# Designing a nanobody against a bacterial DUF4160 protein

The site on this bacterial DUF4160 domain-containing protein posed a mixed chemical problem. Acidic side chains lay among small nonpolar and aromatic ones on a helix and its neighbouring loops, so a binder had to cover hydrophobic surface without burying charges unpaired.

Target sequence: MRIINIHSPDIKQYQEFYTMPIIARFYGIIIKMFFIQSEHQPPHFHAIYGEYNAIFAIESLEMIEGDLPKRAYAFIAEWAQEHQQELLDMWNTQEFKQLPGLE

Starting nanobody: QVQLVESGGGLVQPRGSLRLSCAASGFTLKDYIVSWYRQAPGKEREMVSTISPRKDRTNYSDSVKGRFTISRDNAKNTVYLHMNSLKPEDTAVYYCNARYYRTSPWGQGTQVTVSS

Predicted complex (target, then binder):
Amino acid sequence: MRIINIHSPDIKQYQEFYTMPIIARFYGIIIKMFFIQSEHQPPHFHAIYGEYNAIFAIESLEMIEGDLPKRAYAFIAEWAQEHQQELLDMWNTQEFKQLPGLE
Amino acid sequence: QVQLVESGGGLVQPRGSLRLSCAASGFTLKDYIVSWYRQAPGKEREMVSTISPRKDRTNYSDSVKGRFTISRDNAKNTVYLHMNSLKPEDTAVYYCNARYYRTSPWGQGTQVTVSS
């Protein structure tokens, strides 16, 4: 019988995912940003659309991990380009706030 | 094949003006986010300006705000960067990049030199 250790990487990743703040919502898309920065990744955010999940670099708007339908990508990229400086500011300060969705 | 070709660079005196063009061939720019980057010798490439495909929303780096204007002409399949009040610090090779989904072609660059 295996006992789940509360300090295991799986539980920690699970807790981090559920505590990520929602930055914006639009067209069935949810934008989230991590509280904990990684030194080895560029400034980034997560986009969730149904079962799809992707990570976007804020500066290049490249999908650096995951995948999304082209239509969802287009909405996310347009939104992120409009709010790019605000996203960078939140990343650098770790002070998260909600942003308006795509109109 | 898919190409972006920058043009309009040259030698200009301080406080002068230039207009750069980024023309696409082999594909249509209308759905692409188009960005201008620049790279001075010994420095990292930096973003200068971007323009979105929808509503032509624009962004600028702090170093060029108020001096540069990006615009899009879909009929000519071209994006422009109007550069005013040029400074020696603007001296660089200027690159055009277009991004849509996983496609991100780059141009080969055009030199802008601002000298006294």

All structures and outcomes here were computed, and none was measured in an experiment. Numbering runs sequentially along each chain rather than following an antibody scheme.

At the start, the nanobody's CDR2 faced target E78, Q81 and E82, CDR1 touched target A77, and CDR3 spanned the target from S60 to Y73. Each mutant was built on and compared with the incumbent, the best design so far.

## S to N at position 52, R to T at 54, N to D at 59

These CDR2 mutations made the modelled interaction far weaker, and no reliable complex was predicted. Binder R54 had formed a salt bridge with target E78, N59 had hydrogen-bonded to the backbone of target Q81, and S52 had only grazed the site. Removing a positive charge and adding a negative one may have suited this acidic patch poorly.

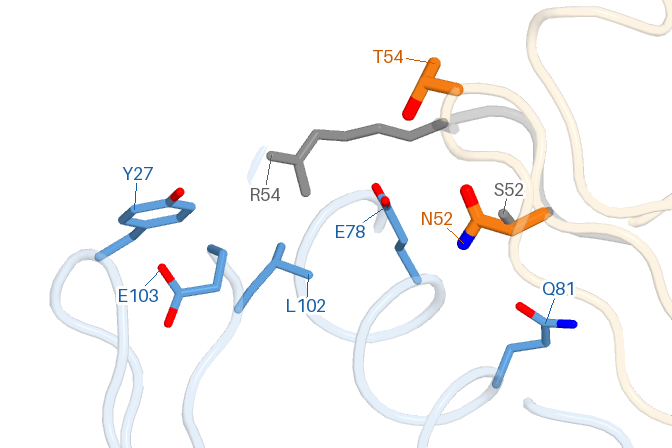
R to T at 54 and S to N at 52, overlaid on the earlier pose near target E78, Q81 and E103, with old side chains gray, new ones orange and target residues blue. The close-ups each come from a single predicted structure, whose polar contacts are dashed; the text counts only contacts that most of the models share.

## I to N at position 51, Y to I at 101

The modelled interaction weakened with this pair. In CDR3, Y101 had rested against target M63, K70 and Y73 and hydrogen-bonded to D67 and the L68 backbone, whereas isoleucine reached only K70. Position 51 in CDR2 had little contact either way. Neighbouring binder residues R99 and R102 also lost packing, suggesting that CDR3 had loosened.

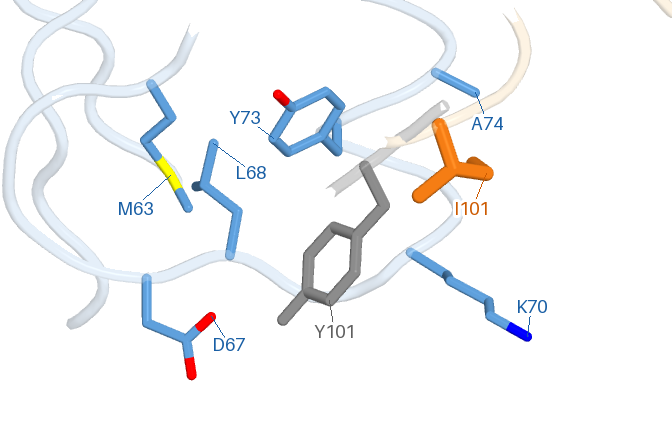
Y to I at 101, with target M63, D67, K70 and Y73.

## I to L at position 33, K to R at 55

This mutant strengthened the modelled interaction and became the incumbent. In CDR1, I33 had packed against target A77, while leucine lay against Q81. Position 55 in CDR2 stayed peripheral, brushing target E78 instead of E103. Leucine's branching may have fitted the helix better, but neither mutation was tested alone.

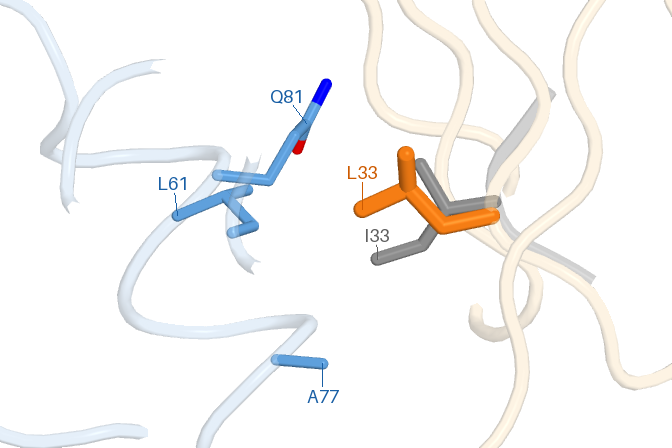
I to L at 33, with target L61, A77 and Q81.

## T to I at position 50, Y to F at 101

A much weaker modelled interaction followed, without a dependable pose. Binder T50 had hydrogen-bonded to target Q81, and Y101 to target D67. Both replacements lacked a hydroxyl, which may have left those polar groups unsatisfied.

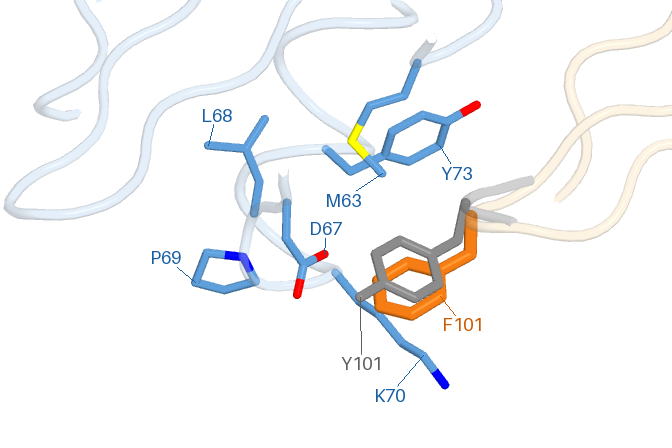
Y to F at 101, overlaid on the earlier pose beside target M63, D67 and Y73.

## L to V at position 33, R to H at 102

Here the modelled interaction weakened sharply, and the nanobody could not be placed with confidence. Binder L33 had touched target Q81, while R102 in CDR3 had packed on target M63 and paired with D67. Both replacements were shorter, and histidine is mostly uncharged, so lost reach and charge were plausible causes.

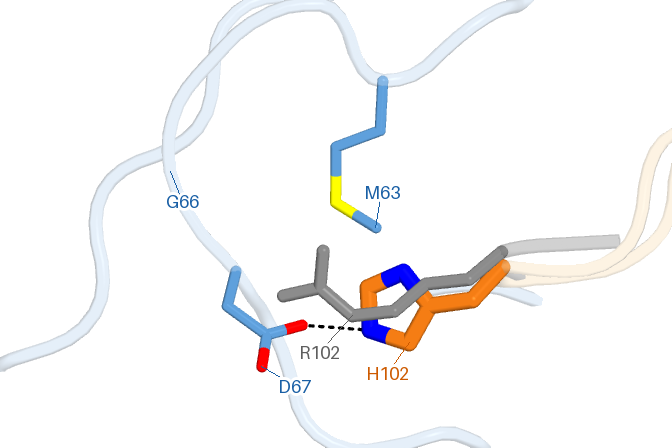
R to H at 102, with target M63, G66 and D67.

## R to M at position 55, Y to R at 100

The pair left the modelled interaction far weaker and the pose unresolved. Binder R55 had merely skimmed target E78, but Y100 in CDR3 had packed against target Y73. Arginine gave up that aromatic pairing and may have brought positive charge too near target K70.

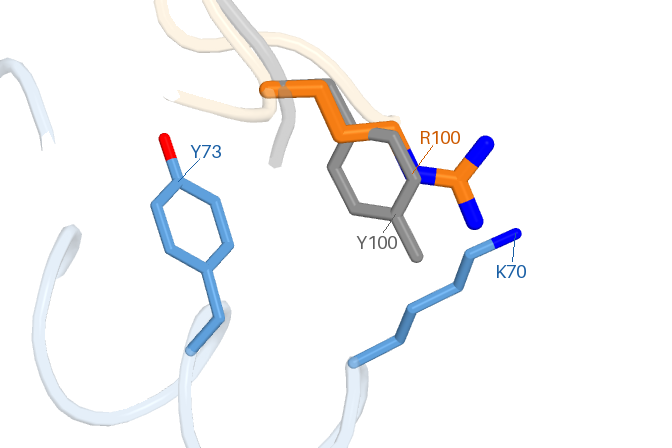
Y to R at 100, overlaid on the earlier pose near target K70 and Y73.

## P to I at position 53, Y to L at 101

The modelled interaction again became much weaker, with no convincing complex. Leucine could not reproduce the hydrogen bond from binder Y101 to target D67. P53 had scarcely touched target E78, so any cost there may have come from changing the shape of CDR2.

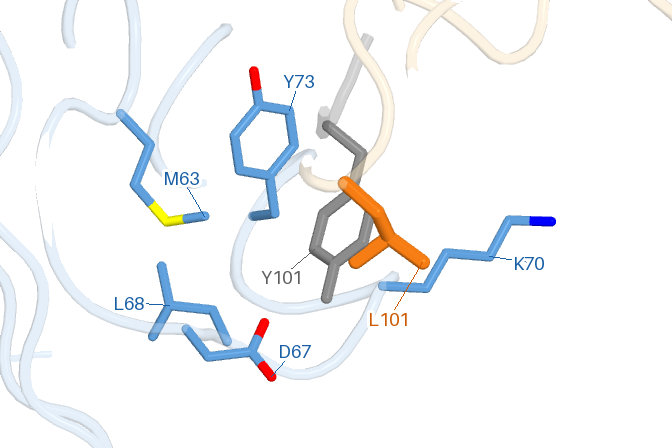
Y to L at 101, with target M63, D67, K70 and Y73.

## R to I at position 54, R to K at 99, Y to S at 101

Together these produced a stronger modelled interaction and a new incumbent. Binder R54 had by now retained little contact with target E78. Isoleucine packed against A74, F75 and E78 and bonded to E78 through its backbone. K99 traded arginine's hydrogen bond to the target S60 backbone for a salt bridge with E62 and a backbone bond to Y73.

S101 surrendered nearly all of tyrosine's contacts, and binder R102 lost its salt bridge to target D67. However, binder P53 settled onto target A74 and A77, and L33 onto L61. Tyrosine was therefore dispensable in this combination, perhaps because a closer fit along the helix compensated.

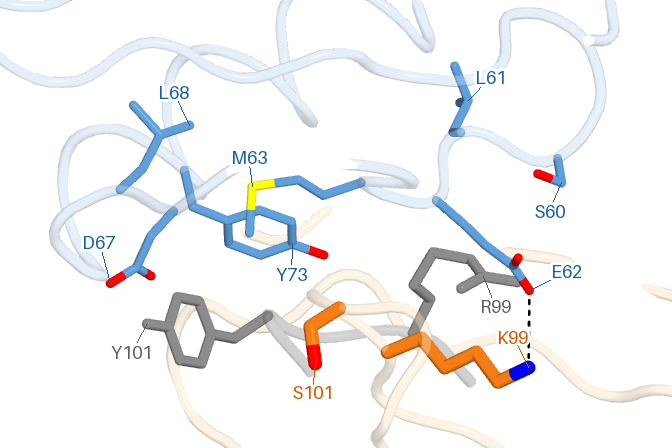
R to K at 99 and Y to S at 101, with target E62, M63, D67 and Y73.

## D to L at position 31, P to H at 53

This combination greatly weakened the modelled interaction and yielded no trustworthy pose. In CDR1, D31 had formed a salt bridge with target R71, which leucine could not make. Histidine was probably too bulky for the spot that binder P53 occupied against target A74, A77 and E78.

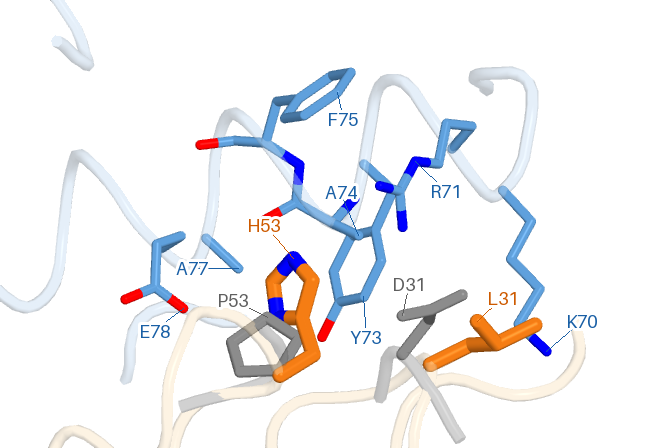
D to L at 31 and P to H at 53, overlaid on the earlier pose near target R71, A74 and A77.

## I to Q at position 54, R to G at 55, T to E at 58

The modelled interaction was far weaker, and placement became uncertain. Binder I54 and R55 had both packed on target E78 and bonded to it through their backbones, while T58 had just brushed Q81. The mutant put a polar group by the nonpolar patch, made CDR2 more flexible and added an acid near acidic surface, any of which could have hurt.

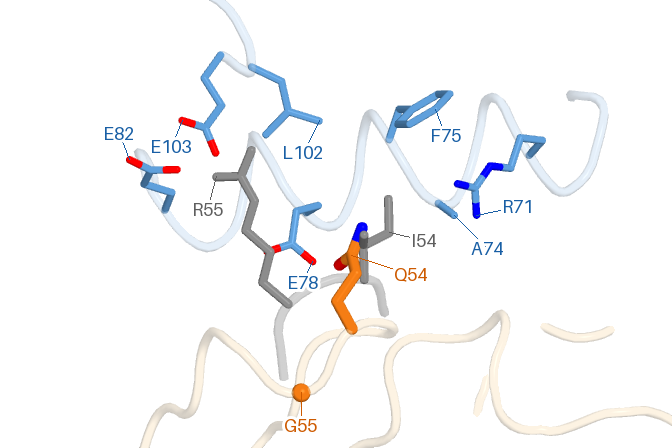
I to Q at 54 and R to G at 55, overlaid on the earlier pose near target A74, F75 and E78.

## R to T at position 57, Y to I at 100

These mutations weakened the modelled interaction. In CDR2, T57 kept the backbone hydrogen bond to target Q81 but lost arginine's salt bridge with E82, gaining nothing in return. I100 lost tyrosine's packing on target Y73 and found no lasting partner. Either loss could have contributed.

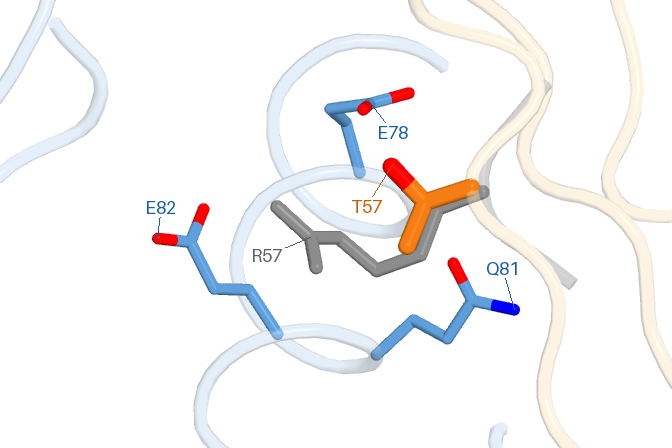
R to T at 57, with target E78, Q81 and E82.

## P to V at position 53, K to I at 99

A large weakening of the modelled interaction resulted, with no reliable pose. Isoleucine could not replace the salt bridge from binder K99 to target E62. Valine lacked the ring that may have held binder position 53 snugly against target A74 and A77.

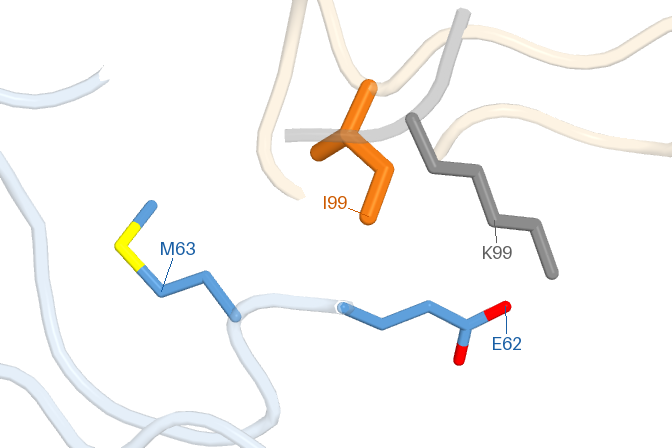
K to I at 99, overlaid on the earlier pose beside target E62 and M63.

## Y to T at position 32, R to N at 57

The modelled interaction grew stronger, and this mutant took over as incumbent. Binder N57 kept the backbone bond to target Q81 and, like threonine, gave up the E82 salt bridge, but it added a hydrogen bond to E78. T32 lost most of tyrosine's packing on target K70, while binder T28 gained a backbone bond to that lysine, possibly because CDR1 had more room. The gain came despite lost CDR3 contacts with target Y73 and I64.

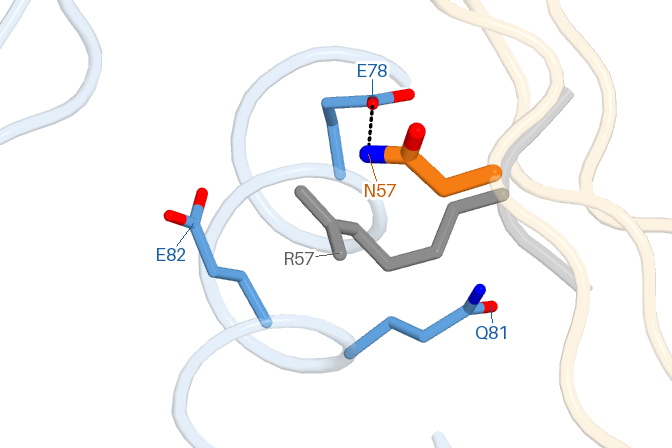
R to N at 57, with target E78, Q81 and E82.

## S to I at position 52, R to Y at 55, Y to R at 100

This set made the modelled interaction much weaker and left no credible pose. Binder S52 had hydrogen-bonded to target E78, which isoleucine's side chain could not do. R55 had lain against target E78 and L102 and bonded to the E103 backbone. Arginine replacing binder Y100, which had packed on target K70, risked charge repulsion.

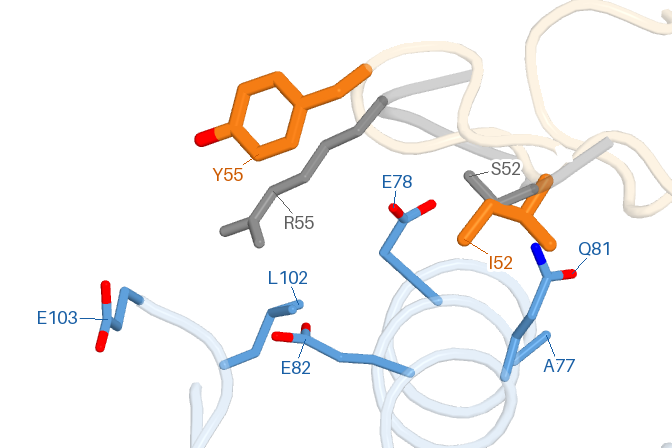
R to Y at 55 and S to I at 52, overlaid on the earlier pose near target E78, L102 and E103.

## T to F at position 32, Y to T at 100

The modelled interaction was far weaker for this mutant. Binder F32 packed on target K70, which T32 had only grazed, but T28 and K30 lost their backbone bonds to it. T100 lost tyrosine's K70 contact and barely reached target Y73. Small gains at target E78 and Q81 evidently did not compensate.

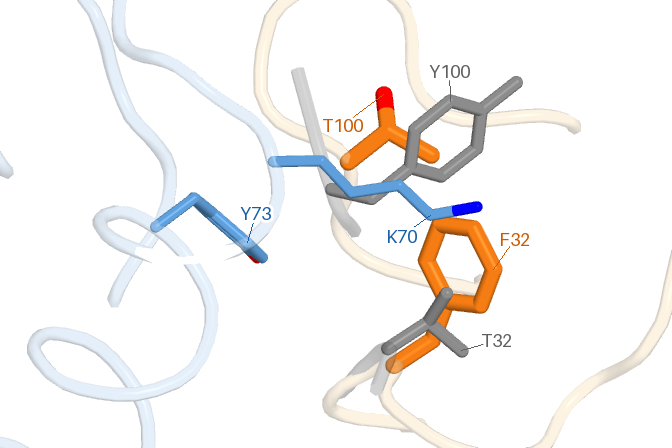
Y to T at 100 and T to F at 32, with target K70 and Y73.

## D to L at position 31, T to E at 50

These two weakened the modelled interaction severely, leaving the pose undetermined. Binder D31 had only lightly touched target K70 and A74, as had T50 at target Q81, so the contacts did not explain the size of the loss.

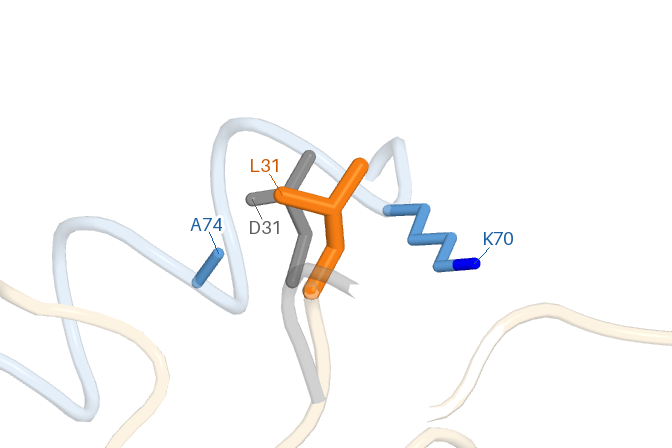
D to L at 31, overlaid on the earlier pose near target K70 and A74.

## The resulting design and what the target wanted

The best design carried I to L at 33, K to R at 55, R to I at 54, R to K at 99, Y to S at 101, Y to T at 32 and R to N at 57. Its modelled interaction was far stronger than the starting one, and its interface was confidently predicted.

Final nanobody: QVQLVESGGGLVQPRGSLRLSCAASGFTLKDTLVSWYRQAPGKEREMVSTISPIRDNTNYSDSVKGRFTISRDNAKNTVYLHMNSLKPEDTAVYYCNAKYSRTSPWGQGTQVTVSS

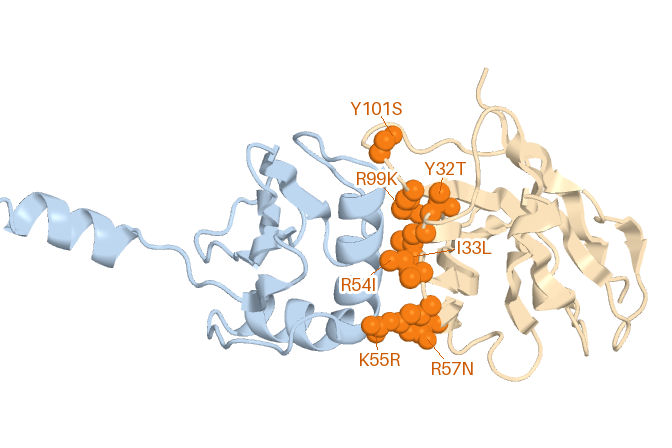
The whole final complex, with the target pale blue, the binder pale orange and side chains that differ from the start as orange spheres.

Mutations always came in groups, so preferences at single positions remained inferences. The predictions favored an interface centred on CDR2, with compact P53 and nonpolar I54 covering target A74, F75 and A77. Target E78 took hydrogen bonds from the binder's small polar S52 and N57 and the backbones of I54 and R55. Long, basic R55 also reached target L102 and E103, while binder N57 and N59 met target Q81.

In CDR1, the predictions favored leucine at 33 against target L61 and A77, and a small residue at 32, with the backbones of binder T28 and K30 bonding to target K70. In CDR3, they favored basic K99 and R102 beside target E62 and E65, aromatic Y100 against target K70, and small S101.

The changes to avoid, on these predictions, were adding acids to CDR2, enlarging binder S52, and replacing binder D31, T50, P53, R55 or Y100. Every mutant that did so had a weaker modelled interaction.